User: The target is the Dictyostelium discoideum mitochondrial calcium uniporter.

Target sequence: MHHHHHHEGELKTIMGQAKVSKLQEKMKLDPRSKITFNDFKGIAKEVGIEEKEINSVSNALAQSGSIIYLPNSLNENLKTSVFTKPAHIYQSLEHILDIENKGVG

Starting antibody Fv, numbered sequentially along each chain: VH: QVHLVQSGAEVKEPGSSVTVSCKASGGTFSKLMISWVRQAPGQGLEWMGGIILIFETATSAQRFQGRVTFTADESTTTVYMDLSSLRSDDTAVYYCARPPVVRRPGGGYELRNVLDSWGQGTLVTVSS VL: EIVMTQSPATLSLSSGERATLSCRASRSVGNYLAWYQQKPGQAPRLLIYDASKRMTGFSARFAGSGSGTEFTLTISSLQSEDSAIYYCQQDLNIDSVTFGQGTKVEIK

The two are predicted to dock like this:
Amino acid sequence: MHHHHHHEGELKTIMGQAKVSKLQEKMKLDPRSKITFNDFKGIAKEVGIEEKEINSVSNALAQSGSIIYLPNSLNENLKTSVFTKPAHIYQSLEHILDIENKGVG
Amino acid sequence: QVHLVQSGAEVKEPGSSVTVSCKASGGTFSKLMISWVRQAPGQGLEWMGGIILIFETATSAQRFQGRVTFTADESTTTVYMDLSSLRSDDTAVYYCARPPVVRRPGGGYELRNVLDSWGQGTLVTVSS
Amino acid sequence: EIVMTQSPATLSLSSGERATLSCRASRSVGNYLAWYQQKPGQAPRLLIYDASKRMTGFSARFAGSGSGTEFTLTISSLQSEDSAIYYCQQDLNIDSVTFGQGTKVEIK
């Protein structure tokens, strides 16, 4: 249960989550499924996400499965690319391994 | 189930090139990635690289850079490994293999390179 | 490149004994560690992923443990069908995969 407080830090956290949700909505409506990381940053800045926040936001979205992003790749094309519509691919896969060890086909 | 069926064995001269194909059949073609692993006779497994299909991008282990090319033809659900400048120590069984995705506890997914589906292997022999 | 080192090279045991296979990474791979079983003339089979998650189709006799740089595969009561070569593999980054050199398990 998320407990709501009127502390300065919690208001910024709530507004930060709203910005991330707006980013996700913009990416969902964008017809492109593959964009550059610079494009991703541009969209993030349009919704008020600051440059210093972009790496943490991209990591959070990758961890949640909202994007596929490989910033640590040695391949220049991979590390500058963001795939923004992974849900369709994941829904069609027959082999999904769970960390909880369910969904192994 | 997806089955990975590879092209047949090859005998090659030193200095030539080889192409090994890997066709997905019997199921849904993976749109994420295909990896290639080779095994010299009596030796261990060696990851060569692969192709990440959603990015249309290949990656390779450093020792093969400049010699190996990975490509895909989605219309035939086939991926290809091209290895050039062959020498006798390239004699090996070449496998294609497919990773799953791994589901996180929070409901997201992580792209992984653990290999749960393997082709039957293709023996490439390079004459001395 | 992350080097994976397995020991011993060969493990020769009697049926019913406990087998312990070791895998060490040259730097931390977290839990990004898999084990494979390979029998003669066959492709490898994924046995364990995420250090300890056993794949469907393998007996509960197989157990993986460890994290970071040191990992262990244990076969609690060795059966004749477990005679194979076992490989560990890290996938910390999907474009930089390495395997250990293998441990051959054989029944006396």

Model: Every structure and binding effect discussed here is a computational prediction rather than a measurement.

User: For the first step, true or false: heavy I54W+V101F binds less tightly than the starting design.

Model: False; it is predicted to bind more tightly. In CDR-H2, heavy W54 meets the same target residues as the isoleucine did: I68, F83 and I89. In CDR-H3, heavy V101 touched target Y90 and I96, whereas F101 lies against I89 and Y90 and forms backbone hydrogen bonds with H95 and L97. Heavy K31 and F55 also gain hydrogen bonds, though F55 leaves target I68. Larger rings plausibly fill this hydrophobic surface better, but the step cannot separate the substitutions. Both enter the template, the best design so far.

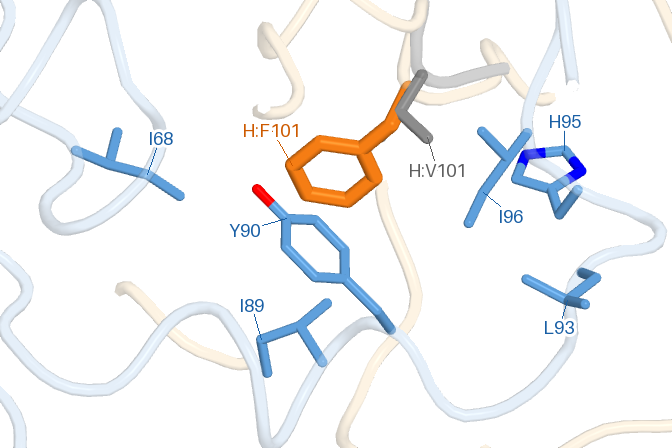
Heavy V101F beside target I68, I89, Y90, L93, H95 and I96, with the old side chain gray, the new one orange and target residues blue. Throughout, dashed lines are the polar contacts of just the one model drawn; a bond that most other predictions lack is treated as absent in the text.

User: Could you help me understand how light S96L affects recognition of the target?

Model: Predicted recognition looks essentially the same. The CDR-L3 serine had no steady contact, and leucine reaches target L74. That hydrophobic pairing in a target loop apparently adds little, so the template keeps serine.

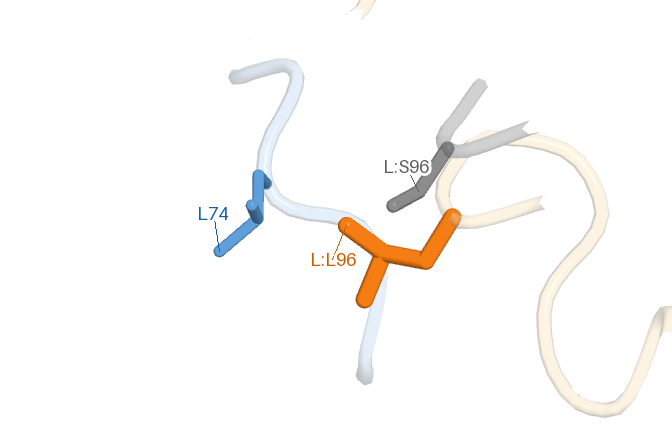
Light S96L beside target L74.

User: Would heavy R103V hurt how the binder sticks?

Model: No, likely no real effect. This CDR-H3 arginine rests against target D98 and shares a backbone hydrogen bond with L97. Valine trades those for contact with target I96, and the gain may offset the loss. The template retains arginine.

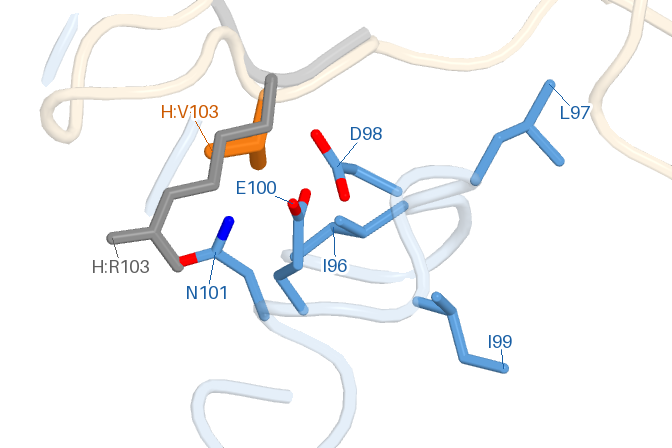
Heavy R103V beside target I96, L97, D98, I99, E100 and N101.

User: True or false: light K53N binds less tightly than the template.

Model: False; computed binding is roughly equal. Neither lysine nor asparagine makes steady target contact from this CDR-L2 position, which probably explains why the charge is dispensable. The template is unchanged.

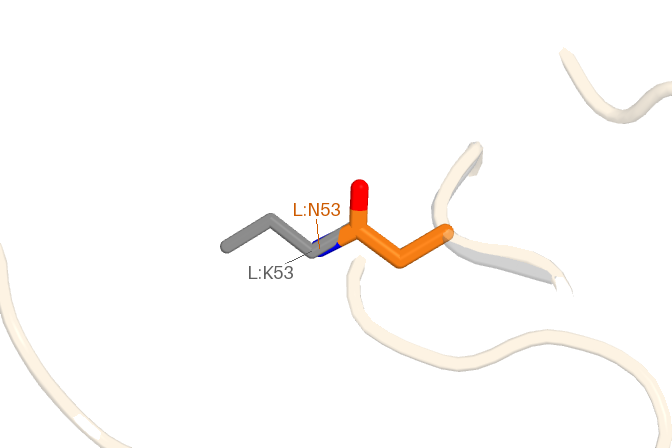
Light K53N, with the old binder laid onto the new pose and no target residue near enough to draw.

User: What does heavy A58S+L111I do to recognition?

Model: Recognition is predicted to suffer. Heavy 58, in CDR-H2, hydrogen-bonds to target N75 through its backbone as either alanine or serine. Heavy L111, in CDR-H3, only grazed target I68 and L70, while isoleucine settles against I68. Elsewhere, heavy K31 loses contact with target I89. That loss may contribute, but the contacts give no clear explanation, and neither substitution can be blamed alone. Both are dropped.

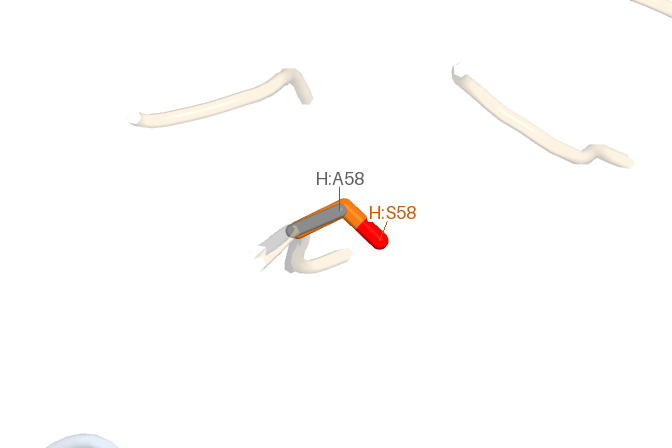
Heavy A58S, with no target residue near enough to draw.

User: Would heavy T59M weaken the binder's hold?

Model: No, it is expected to help. The CDR-H2 threonine lay against target N75, whereas methionine reaches L78, a helix residue that heavy F55 and T57 also touch. A long, flexible, nonpolar side chain suits leucine and probably extends that hydrophobic cluster. Heavy M59 joins the template.

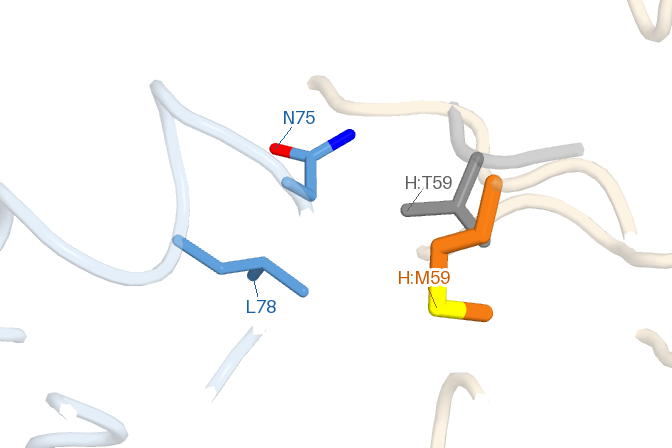
Heavy T59M beside target N75 and L78.

User: True or false: heavy T57V binds less tightly than the template.

Model: True, in the prediction. This CDR-H2 threonine touches target L78 and hydrogen-bonds to N75. Valine has a similar shape and keeps the L78 contact, but has no hydroxyl and loses the bond. The salt bridge from neighbouring heavy E56 to target K34 disappears too. This edge of the cluster seems to need a polar group, so threonine stays.

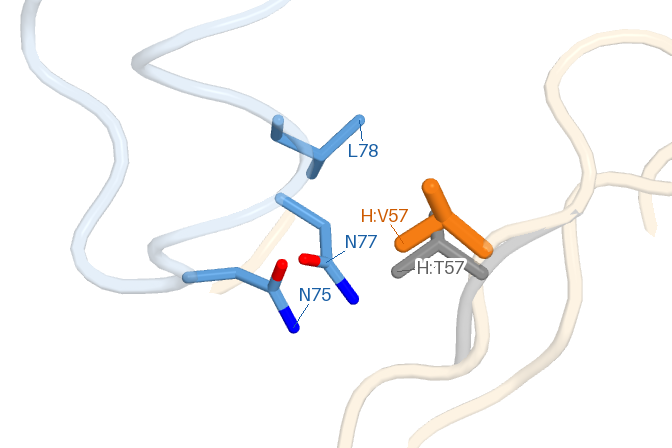
Heavy T57V beside target N75, N77 and L78.

User: How is recognition affected by heavy L111N + light K53A?

Model: Predicted recognition suffers badly. In the template, heavy L111 only brushes target L70, and light K53 only brushes target I99 and E100. The variant cannot be placed reliably on the target, so its contacts are unknown.

Such faint contacts do not explain so large a drop. Since light 53 tolerated asparagine, one possibility is that heavy L111 supports the shape of CDR-H3 in a way a polar residue cannot. This step does not isolate that effect, and neither substitution is kept.

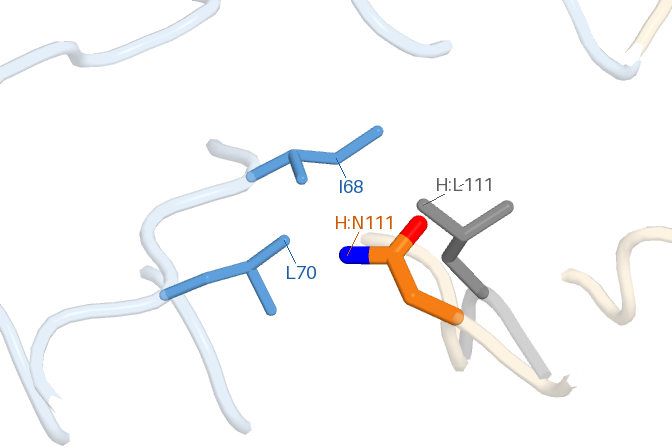
Heavy L111N beside target I68 and L70, with the variant laid onto the earlier design's pose.

User: Would heavy F55D hurt binding?

Model: Yes, it is predicted to hurt severely. The CDR-H2 phenylalanine nestles among target K34, L78, S81 and F83, and its backbone hydrogen-bonds to K34. With aspartate, no dependable binding pose emerges. Although a lysine is nearby, putting a small, charged group in this largely nonpolar site probably sacrifices packing and costs the carboxylate its surrounding water. The template keeps phenylalanine.

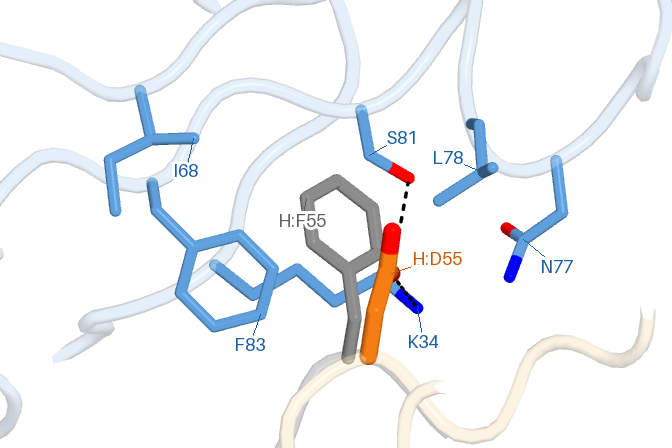
Heavy F55D beside target K34, I68, N77, L78, S81 and F83.

User: True or false: heavy Y109P binds less tightly than the template.

Model: False; modelled binding is tighter. Proline touches target Y90 and I96, just as the tyrosine did. The difference appears along CDR-H3, where heavy G108 gains a backbone-to-backbone hydrogen bond with target Q63 and heavy R104 gives up its bond to that residue's backbone. Proline restricts backbone motion, so it may hold the loop in a shape suited to binding. Heavy P109 goes into the template.

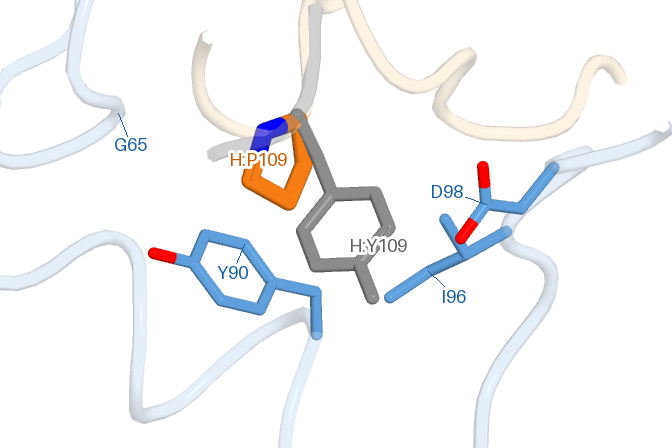
Heavy Y109P beside target G65, Y90, I96 and D98.

User: Help me understand the effect of heavy W54I on recognition.

Model: Computed recognition worsens. Tryptophan spans target I68, F83 and I89, while the original isoleucine now reaches only F83 and I89. Heavy K31 and F55 lose their hydrogen bonds to target H88 and K34, and light I94 leaves target L70. New contacts from heavy T28, F55 and F101 apparently do not compensate.

This reversal shows that tryptophan contributes in the current template, probably by filling the patch and positioning its neighbours. It stays, and the separate contribution of heavy F101 remains unknown.

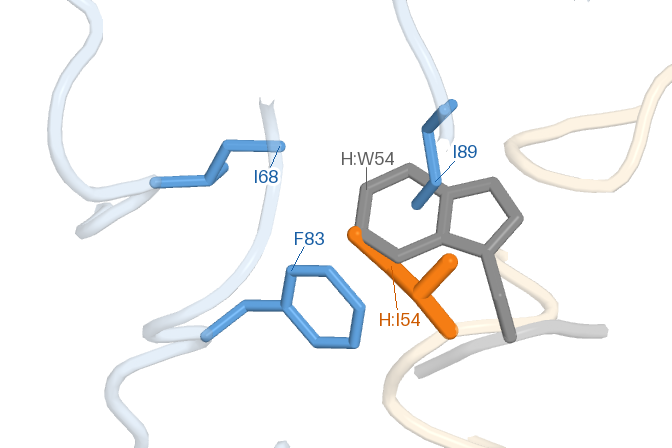
Heavy W54I beside target I68, F83 and I89.

User: Would heavy F55L hurt how the binder sticks?

Model: Yes, the predicted damage is large. Leucine preserves the backbone bond to target K34 and the contact with F83, but loses the ring's packing against K34, L78 and S81. Polar links also vanish between heavy K31, E56 and R98 and target H88, K34 and H95, respectively. Taken with the aspartate result, this suggests that hydrophobicity alone is insufficient and that the site needs the ring's breadth. Heavy F55 remains.

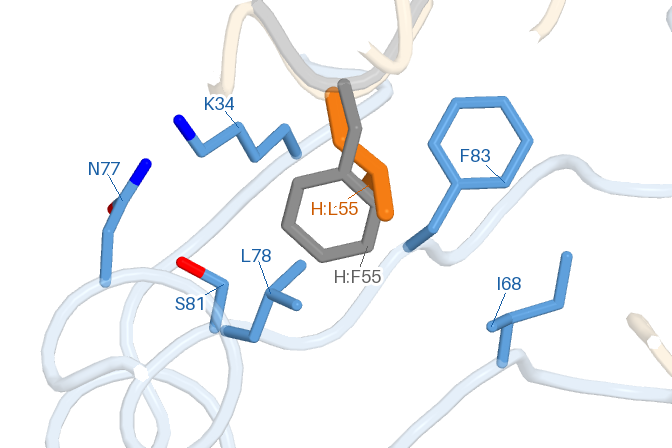
Heavy F55L beside target K34, I68, N77, L78, S81 and F83.

User: True or false: light Y49G binds less tightly than the template.

Model: True, weaker binding is predicted. Although it is a framework residue, this tyrosine rests against target L97 and I99, and glycine has no side chain to replace it. The binder shifts, gaining contacts through heavy R103 and R104 but losing polar links from heavy K31, F55 and E56. The ring probably braces the whole pose, and the template retains it.

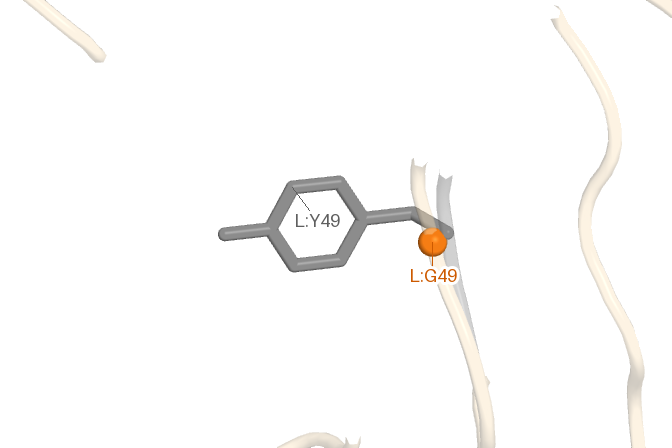
Light Y49G, with the old binder laid onto the new pose and no target residue near enough to draw.

User: What effect does light S52Y have on recognition?

Model: Recognition is expected to be about the same. Neither serine nor tyrosine holds a steady target contact at this CDR-L2 position, so the extra bulk seems to find no partner. The template keeps serine.

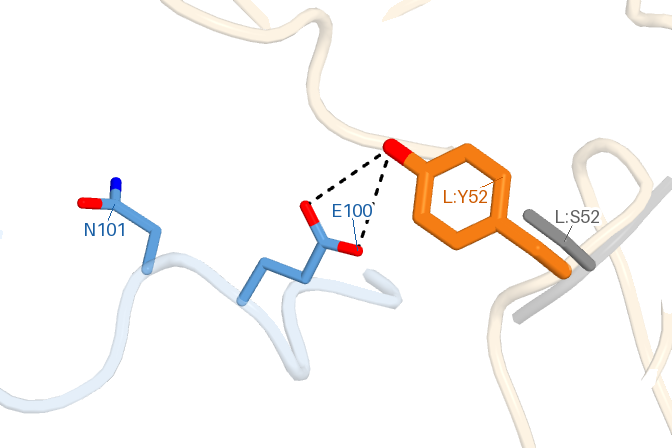
Light S52Y beside target E100 and N101.

User: Which design is best overall?

Model: The one carrying heavy I54W+T59M+V101F+Y109P, with the light chain unchanged. It is predicted to bind far better than the starting design, although its modelled interface is only moderately certain.

Its sequence is: VH: QVHLVQSGAEVKEPGSSVTVSCKASGGTFSKLMISWVRQAPGQGLEWMGGIILWFETAMSAQRFQGRVTFTADESTTTVYMDLSSLRSDDTAVYYCARPPFVRRPGGGPELRNVLDSWGQGTLVTVSS VL: EIVMTQSPATLSLSSGERATLSCRASRSVGNYLAWYQQKPGQAPRLLIYDASKRMTGFSARFAGSGSGTEFTLTISSLQSEDSAIYYCQQDLNIDSVTFGQGTKVEIK

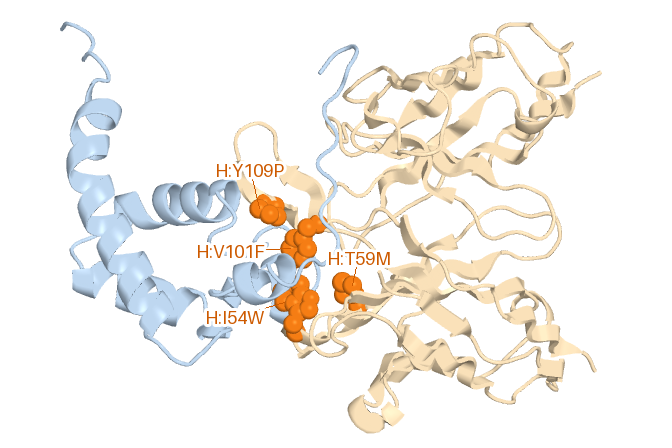
The whole final complex, with the target pale blue, the binder pale orange and side chains that differ from the start as orange spheres.

User: What does this target want from a binder?

Model: The predictions favor broad aromatic side chains in CDR-H2: heavy W54 over target I68, F83 and I89, and heavy F55 among target K34, L78, S81 and F83. Beside them, they favor nonpolar heavy M59 reaching target L78, a hydroxyl at heavy 57, and a preserved salt bridge from heavy E56 to target K34.

In CDR-H3, the favored design sets heavy F101 and a rigid heavy P109 against target Y90 and I96, with backbone hydrogen bonds to target Q63, H95 and L97. Light Y49 supplies a ring against target L97 and I99.

The predictions argue against shrinking heavy 54, heavy 55 or light 49, putting aspartate at heavy 55, or removing the hydroxyl at heavy 57. Heavy L111 is safest left alone, though it was only changed alongside other substitutions. The single substitutions tried at heavy 103 and light 52, 53 and 96 offer no clear predicted gain.